The target is an antibiotic biosynthesis monooxygenase from Gemmatimonas sp., and the sequence shown may be one domain of the protein.

Target sequence: MSQSATTTPTTTPCLEIAVSDVHTSALDEFPAQQVAVHDALRAVPGFIASERLQGLSTPTLFADYITWASRESAEAAAAQMAVMPVAAGFMASIRTMRTFAHLPVQPSTSGEGGL

The binder is an antibody Fv, made of a heavy and a light variable domain. Residues are numbered sequentially along each chain rather than by an antibody numbering scheme.

Starting design: VH: QVQLVQSGAEVKKPGSSVKVSCKASGGTLSRSTTSWVRQAPGQGLEWMGWIIMKYDVANYAQKFQGRVIITADESSNTAYMELNSLKSEDTAVYYCAKNVSGESGVRFGIPNLILGIWGQGTMVTVSS VL: DIVLTQTPLSLPVSLGDQASISCRSSQSLVDMFGNTLLHWYLQKPGQSPKLLIYKASNRFSGVPDRFSGSGSGTDFTLKISRVEAEDLGVYFCSQDVQFAKATFGAGTKLELK

A model of the two together, with the target as the first chain:
Amino acid sequence: MSQSATTTPTTTPCLEIAVSDVHTSALDEFPAQQVAVHDALRAVPGFIASERLQGLSTPTLFADYITWASRESAEAAAAQMAVMPVAAGFMASIRTMRTFAHLPVQPSTSGEGGL
Amino acid sequence: QVQLVQSGAEVKKPGSSVKVSCKASGGTLSRSTTSWVRQAPGQGLEWMGWIIMKYDVANYAQKFQGRVIITADESSNTAYMELNSLKSEDTAVYYCAKNVSGESGVRFGIPNLILGIWGQGTMVTVSS
Amino acid sequence: DIVLTQTPLSLPVSLGDQASISCRSSQSLVDMFGNTLLHWYLQKPGQSPKLLIYKASNRFSGVPDRFSGSGSGTDFTLKISRVEAEDLGVYFCSQDVQFAKATFGAGTKLELK
């Protein structure tokens, strides 16, 4: 029997979290590199929102929080970032990636995950 | 186990193009990186680029940017490399190669280039 | 781009010898996740390359334990404890620490004296 709901299933938003230590030698450049990468990601399918964060007492600590429409769009975006010219300097400025994760939003107690 | 079978040898004139195919069996290339590597006679290996067919994302070595087009057809599990404006120095064996699965320190969707499975190679001869 | 320099370019051996091949990188091959992204391939005469060692020291499936890789940072070594006839050919190192790009060394030919 064909599906009674022939529409595409509702996708769950996916948060991308990257927490990194930036080379001390790159500290002057990195905020602008981060802005440029986030700006480029705005044009990637499935982008919803992003935040750039810096450590309060640790100036070499940075984070990127990016909300994607689905896990699939987050994964496709990571592949596209691999070929973006803007990404090369950004990635080269990172000394250590402390955390990188794709975290699908869990459903609410009302049975629906939200933006 | 995955096997990669490439199209047969080609003889081409300068200025023409060649399109080499690479068909996988025994597994899918869908989320894998499929790379193209060439080797001129008596020379070393030269990476040309890669594709991830599921996402339709390709990357090229700077030397080949503008002359190489890497494509794929997911339904036939086949990757293609087209090299345009051929010159005599493009005479080489062209290999396709699939990366190893699960061997990555990178984020989801960003591939490793650890080339675990290789095609048999396709000799392309460019002569006037 | 990262340059990989292999030495020697030719290594004559007798069967049963221990062999050692060097690969030196112009830059560190440690990525932001702490992986050392140096790999070794063997190309036997008339054949496609085959992966031997990945991430500096991990033997690929089916590779005999007489092959071992070591090193870190910029200096790497492939050792063969007892050379057999099937080990003859050209050895290439490669790296993929640069984002989404790979390069190869020029190769080291392992051949009979």
């Amino acid at each position: 029997m064909s599906q009674s709901a022939t529409t595409t299933p509702t996708t769950t938003p996916c948060l991308e979290i990257a927490v990194s230590d930036v080379h001390t030698s790159a500290l002057d450049e990195f905020p602008a590199q981060q802005v440029a990468v986030h700006d480029a990601l705005r044009a990637v399918p499935g982008f919803i929102a992003s935040e750039r964060l810096q450590g309060l007492s640790t100036p070499t600590l940075f984070a990127d929080y990016i909300t994607w429409a689905s896990r699939e769009s987050a994964e496709a975006a990571a592949a596209q970032m691999a070929v973006m010219p803007v990404a090369a300097g950004f990635m080269a400025s990172i000394r250590t990636m402390r955390t990188f994760a794709h975290l699908p939003v869990q459903p609410s107690t009302s049975g629906e995950g939200g933006l | 186990q995955v096997q990669l079978v490439q199209s047969g040898a080609e003889v081409k004139k300068p200025g023409s193009s060649v399109k080499v195919s690479c068909k996988a069996s025994g597994g899918t290339l869908s989320r894998s990186t499929t790379s193209w590597v060439r080797q001129a006679p008596g020379q070393g290996l030269e990476w040309m680029g890669w594709i991830i067919m599921k996402y339709d994302v390709a990357n090229y070595a700077q030397k080949f940017q503008g002359r190489v087009i890497i494509t794929a057809d997911e339904s036939s599990n086949t990757a293609y490399m087209e090299l345009n404006s051929l010159k005599s120095e493009d005479t080489a064996v062209y290999y396709c190669a699939k990366n190893v699965s699960g061997e990555s320190g990178v984020r989801f969707g960003i591939p490793n280039l650890i080339l675990g499975i290789w095609g048999q190679g396709t000799m392309v001869t460019v002569s006037s | 781009d990262i340059v990989l320099t292999q030495t020697p370019l030719s290594l004559p051996v007798s069967l049963g010898d221990q062999a050692s091949i060097s690969c030196r990188s112009s830059q560190s091959l440690v990525d932001m996740f702490g992986n050392t992204l140096l790999h070794w391939y063997l190309q036997k005469p008339g054949q496609s390359p085959k992966l031997l060692i990945y991430k500096a020291s991990n033997r690929f499936s089916g590779v005999p334990d007489r092959f071992s890789g070591s090193g870190s940072g910029t200096d790497f070594t492939l050792k063969i404890s007892r050379v057999e006839a099937e080990d003859l050919g050209v050895y290439f190192c490669s790296q993929d620490v640069q984002f989404a790009k790979a390069t190869f060394g020029a190769g080291t030919k392992l051949e009979l004296k």

The site is a largely nonpolar surface formed by helical residues from target E75 to M91, together with I94 in a loop and M97 on a strand. At the start, heavy R31 forms a salt bridge with target E75, while heavy W50, Y55, V57 and N59, all in CDR-H2, lie along target A76, A79, Q80 and V83. Heavy I110 and light F99 and A100 gather around target A82. Light M32 and F33 cover target M97.

Each candidate is compared with the parent sequence, meaning the best design so far. All structures and binding effects here are computed estimates, and none has been tested by experiment.

## Candidate 1: heavy Y55K, heavy F108K and light F99L

With heavy Y55K, heavy F108K and light F99L together, predicted binding is far weaker. In the parent, heavy Y55 rests against target A76, heavy F108 grazes A78, A79, F100 and H102, and light F99 touches M81, A82 and M91. The candidate cannot be placed reliably on the target, so its contacts are unknown. It loses three aromatic rings and gains two positive charges, and no single replacement can be blamed. The starting design remains the parent.

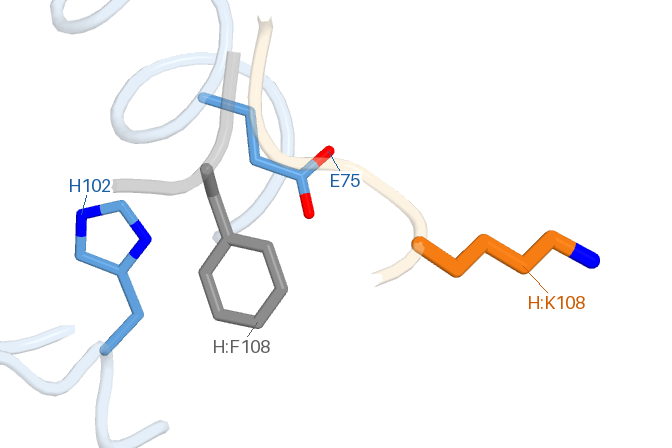
Heavy F108K near target E75 and H102, with the variant laid onto the parent's pose, the old side chain in gray, the new one in orange and target residues in blue. Here and below, any dashes link polar atoms that lie close in one sampled model; some don't hold up in repeat predictions, and the text doesn't count them.

## Candidate 2: heavy A58P

The calculation strongly disfavors heavy A58P. The alanine, in CDR-H2, only brushes target V83, and the proline variant has no dependable bound structure. Proline restricts the backbone and removes its amide hydrogen, so it may disturb the neighboring heavy V57 and N59, which both touch V83. The alanine stays.

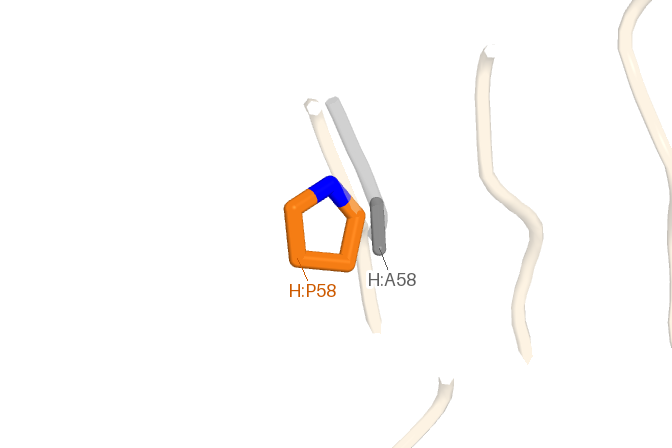
Heavy A58P, with no target residue close enough to be drawn.

## Candidate 3: heavy F108L

Heavy F108L leaves predicted binding about the same. The phenylalanine, in CDR-H3, has only glancing contacts in this parent, and the leucine has no consistent ones, so there seems to be little to lose. Elsewhere, heavy Y55 gains contact with target E75. The parent is unchanged.

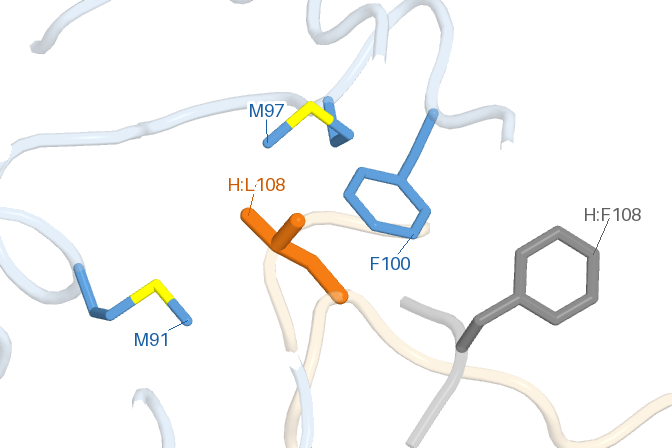
Heavy F108L with target M91, M97 and F100, the old binder laid onto the new pose.

## Candidate 4: heavy I110V

The candidate carrying heavy I110V ranks level with the parent. Isoleucine in this CDR-H3 position sits against target A82, whereas valine, one carbon smaller, just skims A78 and A79. Heavy Y55 again reaches target E75. The isoleucine's contact with A82 appears dispensable, but giving it up earns nothing, so the replacement is not kept.

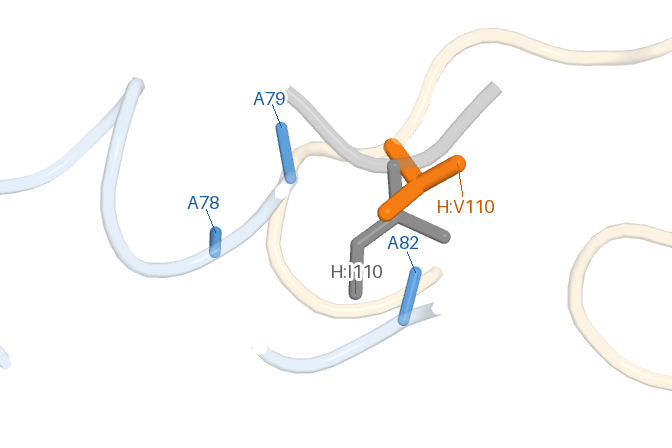
Heavy I110V beside target A78, A79 and A82.

## Candidate 5: light F99V

Light F99V makes no appreciable difference to the modelled interaction. At this CDR-L3 position, valine keeps the phenylalanine's contacts with target A82 and M91 but loses M81, while heavy Y55 picks up target E75. A smaller nonpolar side chain apparently does about as much here as a plain aromatic ring. The parent stands.

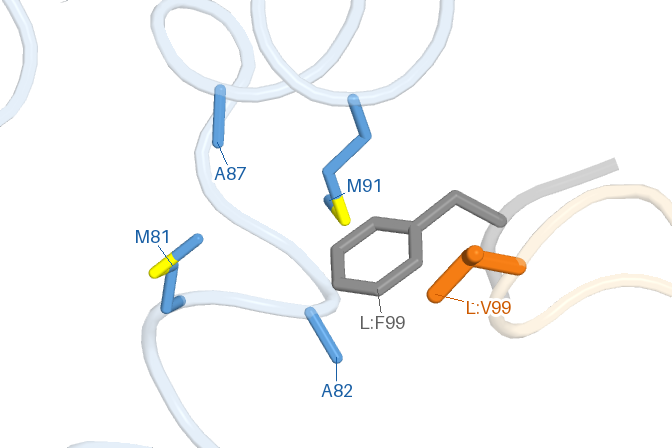
Light F99V among target M81, A82, A87 and M91.

## Candidate 6: heavy Y55R

Heavy Y55R is neither favored nor disfavored by the calculation. Arginine retains the tyrosine's contact with target A76 and adds a salt bridge to target E72, which heavy R31 now also engages. Charge pairs must compete with water, and the cost of shedding that water may cancel their attraction. The tyrosine is retained.

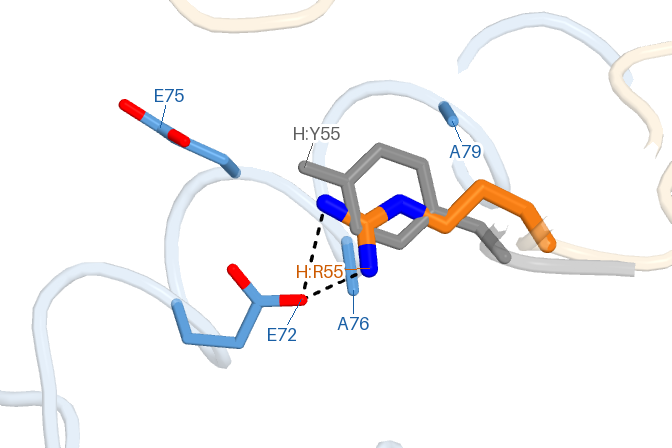
Heavy Y55R near target E72, E75, A76 and A79.

## Candidate 7: heavy F108K

On its own, heavy F108K is predicted to impair binding. In place of the phenylalanine's light contacts, lysine lies against target E75, but it also brings its positive charge close to target R71. Since uncharged leucine is tolerated here, repulsion is a likelier cause than loss of the ring. Heavy Y55 gains target E75 once more, yet the candidate is set aside.

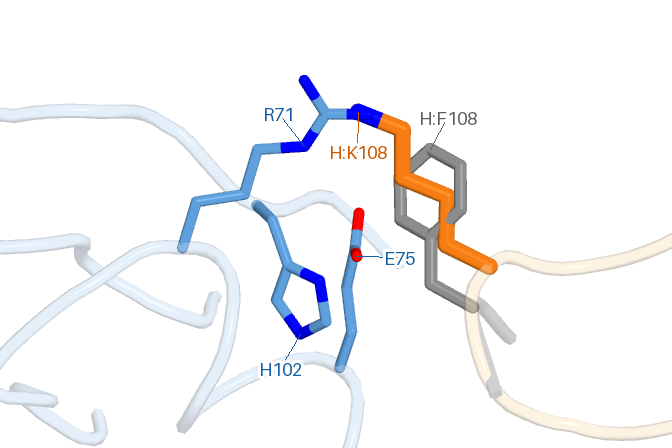
Heavy F108K with target R71, E75 and H102.

## Candidate 8: light F99Y

Predicted binding is stronger with light F99Y. Phenylalanine offers only nonpolar contact with target M81, A82 and M91. Tyrosine keeps A82 and M91, adds A87, and hydrogen-bonds to the backbone of M81 and A82.

Phenylalanine and valine perform alike here and neither has a hydroxyl, so that group probably explains the gain. Even a surface of nonpolar side chains offers polar partners in its backbone. Heavy Y55 also gains target E75, but that contact appears in unimproved candidates too. This candidate becomes the parent sequence.

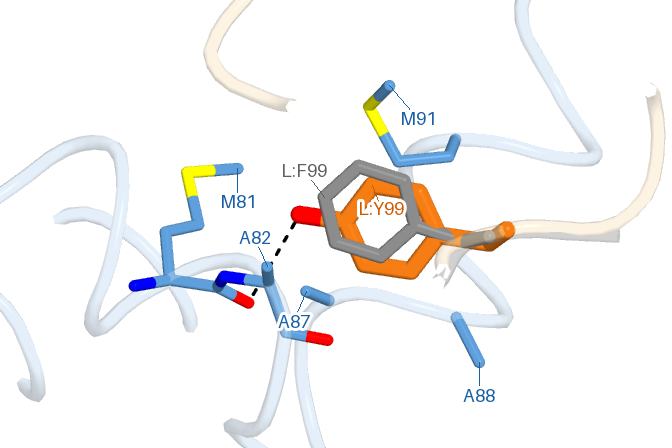
Light F99Y among target M81, A82, A87, A88 and M91.

## Candidate 9: heavy P111V

The modelled interaction gets stronger with heavy P111V. The proline, in CDR-H3, has no lasting contact with the target, and valine merely grazes A82. The more notable changes are nearby, where heavy F108 now meets target I94 and heavy I110 meets target M91. Removing proline's backbone constraint may let the loop settle against this nonpolar surface, making the benefit indirect. The replacement joins light F99Y in the parent sequence.

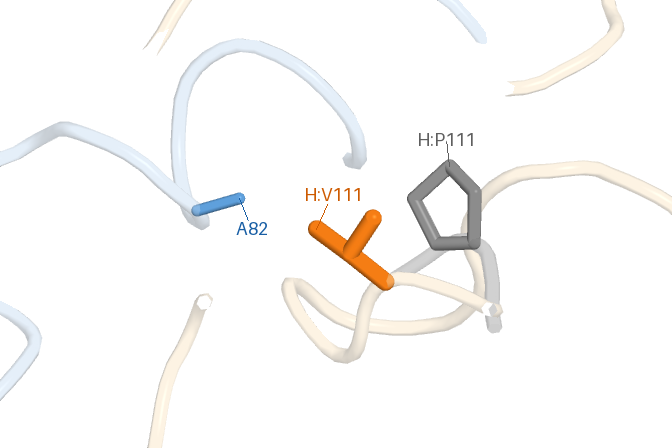
Heavy P111V next to target A82.

## Candidate 10: light M32F

Light M32F ranks about the same as the new parent. In CDR-L1, both methionine and phenylalanine touch target M91, I94, T96 and M97, and both make a backbone-to-backbone hydrogen bond with M97. The ring thus reproduces what methionine already does, while heavy F108 loses target I94. The methionine stays.

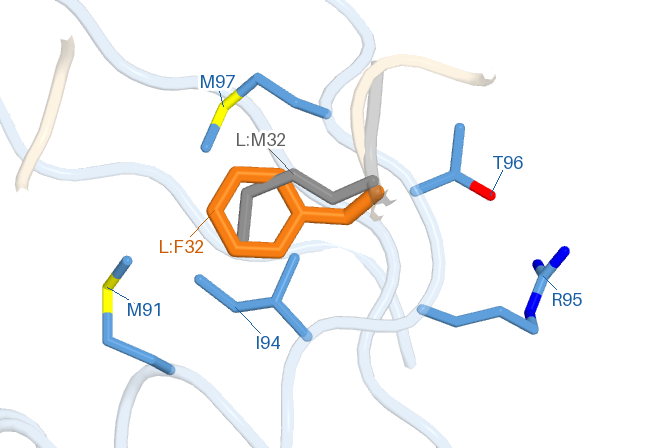
Light M32F alongside target M91, I94, R95, T96 and M97.

## Candidate 11: heavy Y55R

In the current parent, heavy Y55R again leaves predicted binding essentially unchanged. The tyrosine now hydrogen-bonds to target E75 and lies against E75, A76 and A79. Arginine covers the same residues and forms salt bridges with E72 and E75, but heavy K54 loses its own bridge to E72. This looks like an exchange of polar interactions with no net gain, and the parent is kept.

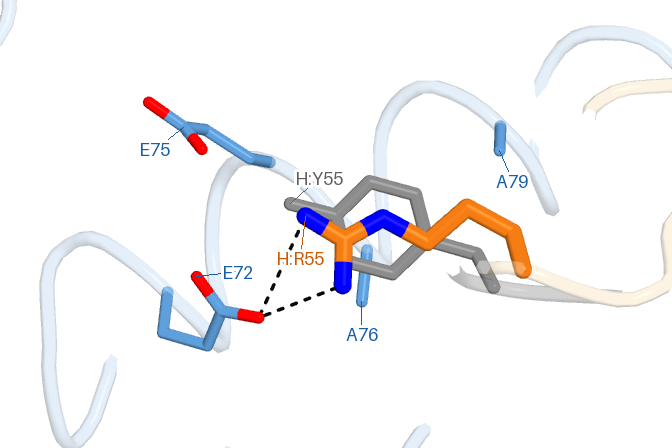
Heavy Y55R with target E72, E75, A76 and A79.

## Candidate 12: heavy R31K, R107K and I110M

Together, heavy R31K, R107K and I110M are predicted to improve binding. Each new residue inherits its predecessor's role: heavy K31, in CDR-H1, forms the salt bridge with target E75, heavy K107 leans on target F100, and heavy M110 touches target M91. Meanwhile, heavy K54 loses its bridge to target E72, and heavy F108 loses target I94.

These contacts do not explain the gain. Flexible methionine might fit M91 better than branched isoleucine, but no replacement is tested alone, so none can take the credit. All three enter the parent sequence.

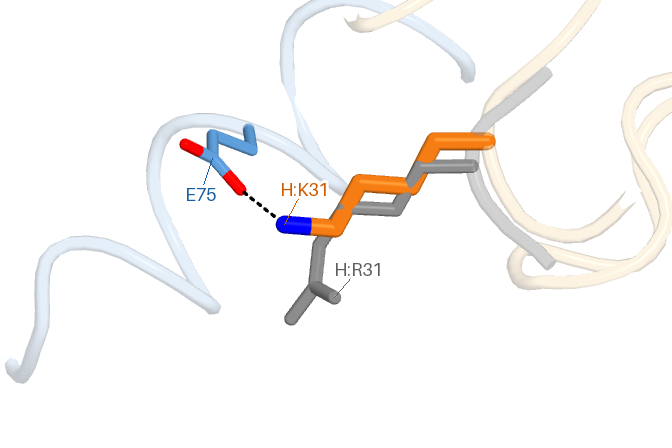
Heavy R31K beside target E75.

## Candidate 13: light M32F

Applied to this parent, light M32F again has no clear effect on predicted binding. Phenylalanine preserves the contacts with target M91, I94 and M97 and the backbone hydrogen bond, and it adds T96, which methionine no longer reaches. Either large nonpolar side chain seems sufficient, so the parent does not change.

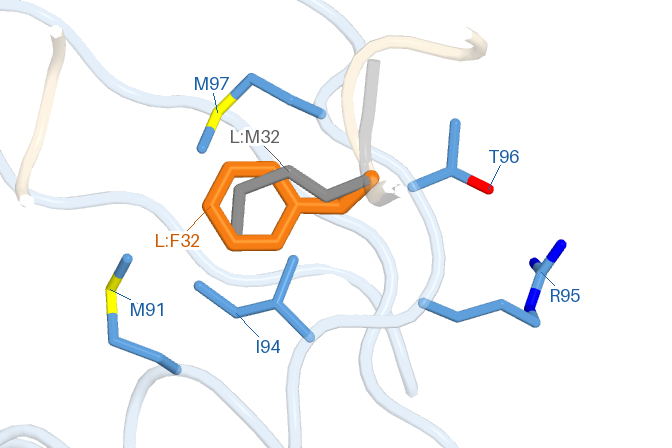
Light M32F near target M91, I94, R95, T96 and M97.

## Candidate 14: heavy G109L

Heavy G109L ranks lower than the parent. The glycine, in CDR-H3, makes a backbone-to-backbone hydrogen bond with target A78. Leucine gives this up for nonpolar contacts with A78, M81, F90 and M91.

The surrounding interface also shifts. Heavy V57, heavy F108 and light M32 gain target Q80, I94 and T96, respectively. However, heavy W50 loses target A82, heavy F108 loses target M81, and light Y99 loses a hydrogen bond that it makes in the parent to the backbone of target M84. Glycine probably allows a close approach that a bulky side chain prevents, and it is retained.

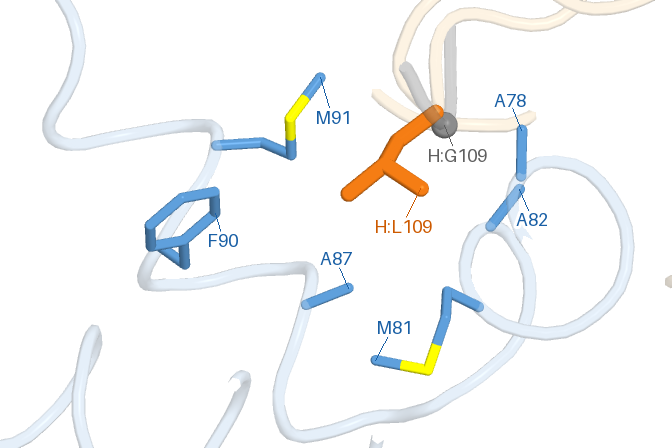
Heavy G109L among target A78, M81, A82, A87, F90 and M91.

## Candidate 15: heavy N59I

With heavy N59I, the modelled interaction gets weaker. Both asparagine and isoleucine touch target V83 from CDR-H2, so the contacts leave the decline unexplained. A nonpolar side chain might seem the natural partner for valine, but asparagine's shape or polarity may suit its surroundings better. The replacement is dropped.

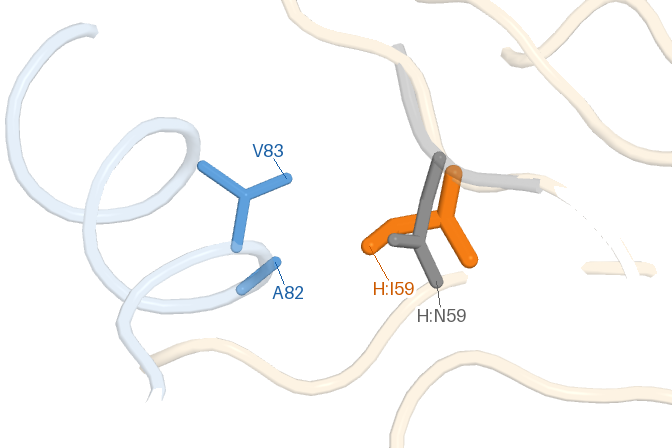
Heavy N59I beside target A82 and V83.

## The final design

The best design overall is candidate 12, which carries light F99Y and heavy R31K, R107K, I110M and P111V. It ranks far higher than the starting design, and its interface is predicted with confidence.

Final design: VH: QVQLVQSGAEVKKPGSSVKVSCKASGGTLSKSTTSWVRQAPGQGLEWMGWIIMKYDVANYAQKFQGRVIITADESSNTAYMELNSLKSEDTAVYYCAKNVSGESGVKFGMVNLILGIWGQGTMVTVSS VL: DIVLTQTPLSLPVSLGDQASISCRSSQSLVDMFGNTLLHWYLQKPGQSPKLLIYKASNRFSGVPDRFSGSGSGTDFTLKISRVEAEDLGVYFCSQDVQYAKATFGAGTKLELK

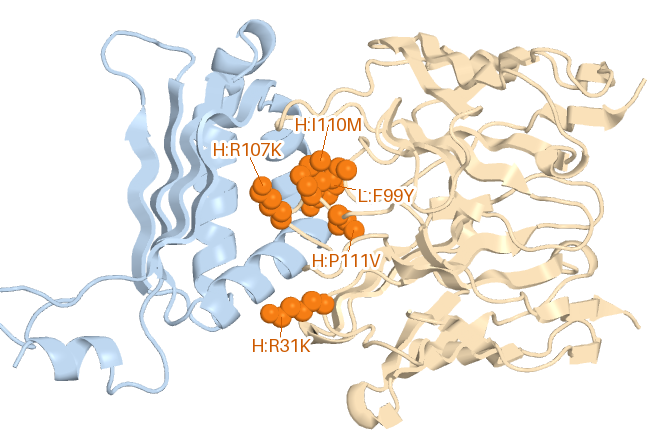
The whole final complex, with the target in pale blue, the binder in pale orange and the side chains that differ from the start as orange spheres.

## What this target wants from a binder

The predictions favor nonpolar coverage of the patch around target M81, M91 and M97, supported by hydrogen bonds to the target's backbone. Tyrosine at light 99 supplies both, bonding to M81, A82 and M84 while touching A82, A87, A88 and M91. Light 32 suits methionine or phenylalanine, and light F33 helps cover M97.

In CDR-H3, the calculation prefers glycine at heavy 109 and valine over proline at heavy 111, with nonpolar residues at 108 and 110. Heavy F108, marginal at first, finishes against target A18, M81, F90, M91, M97 and F100, so its early tolerance of leucine may no longer hold. Along the helical surface, heavy W50, V57 and N59 surround target V83. Target E75 is met by a positive side chain at heavy 31 and by tyrosine at heavy 55, where arginine does about as well.

The predictions argue against proline at heavy 58, isoleucine at heavy 59, lysine at heavy 108 and leucine's bulk at heavy 109. Extra salt bridges to target E72 bring no computed benefit, and extra nonpolar contact is disfavored where it comes at the cost of backbone hydrogen bonds.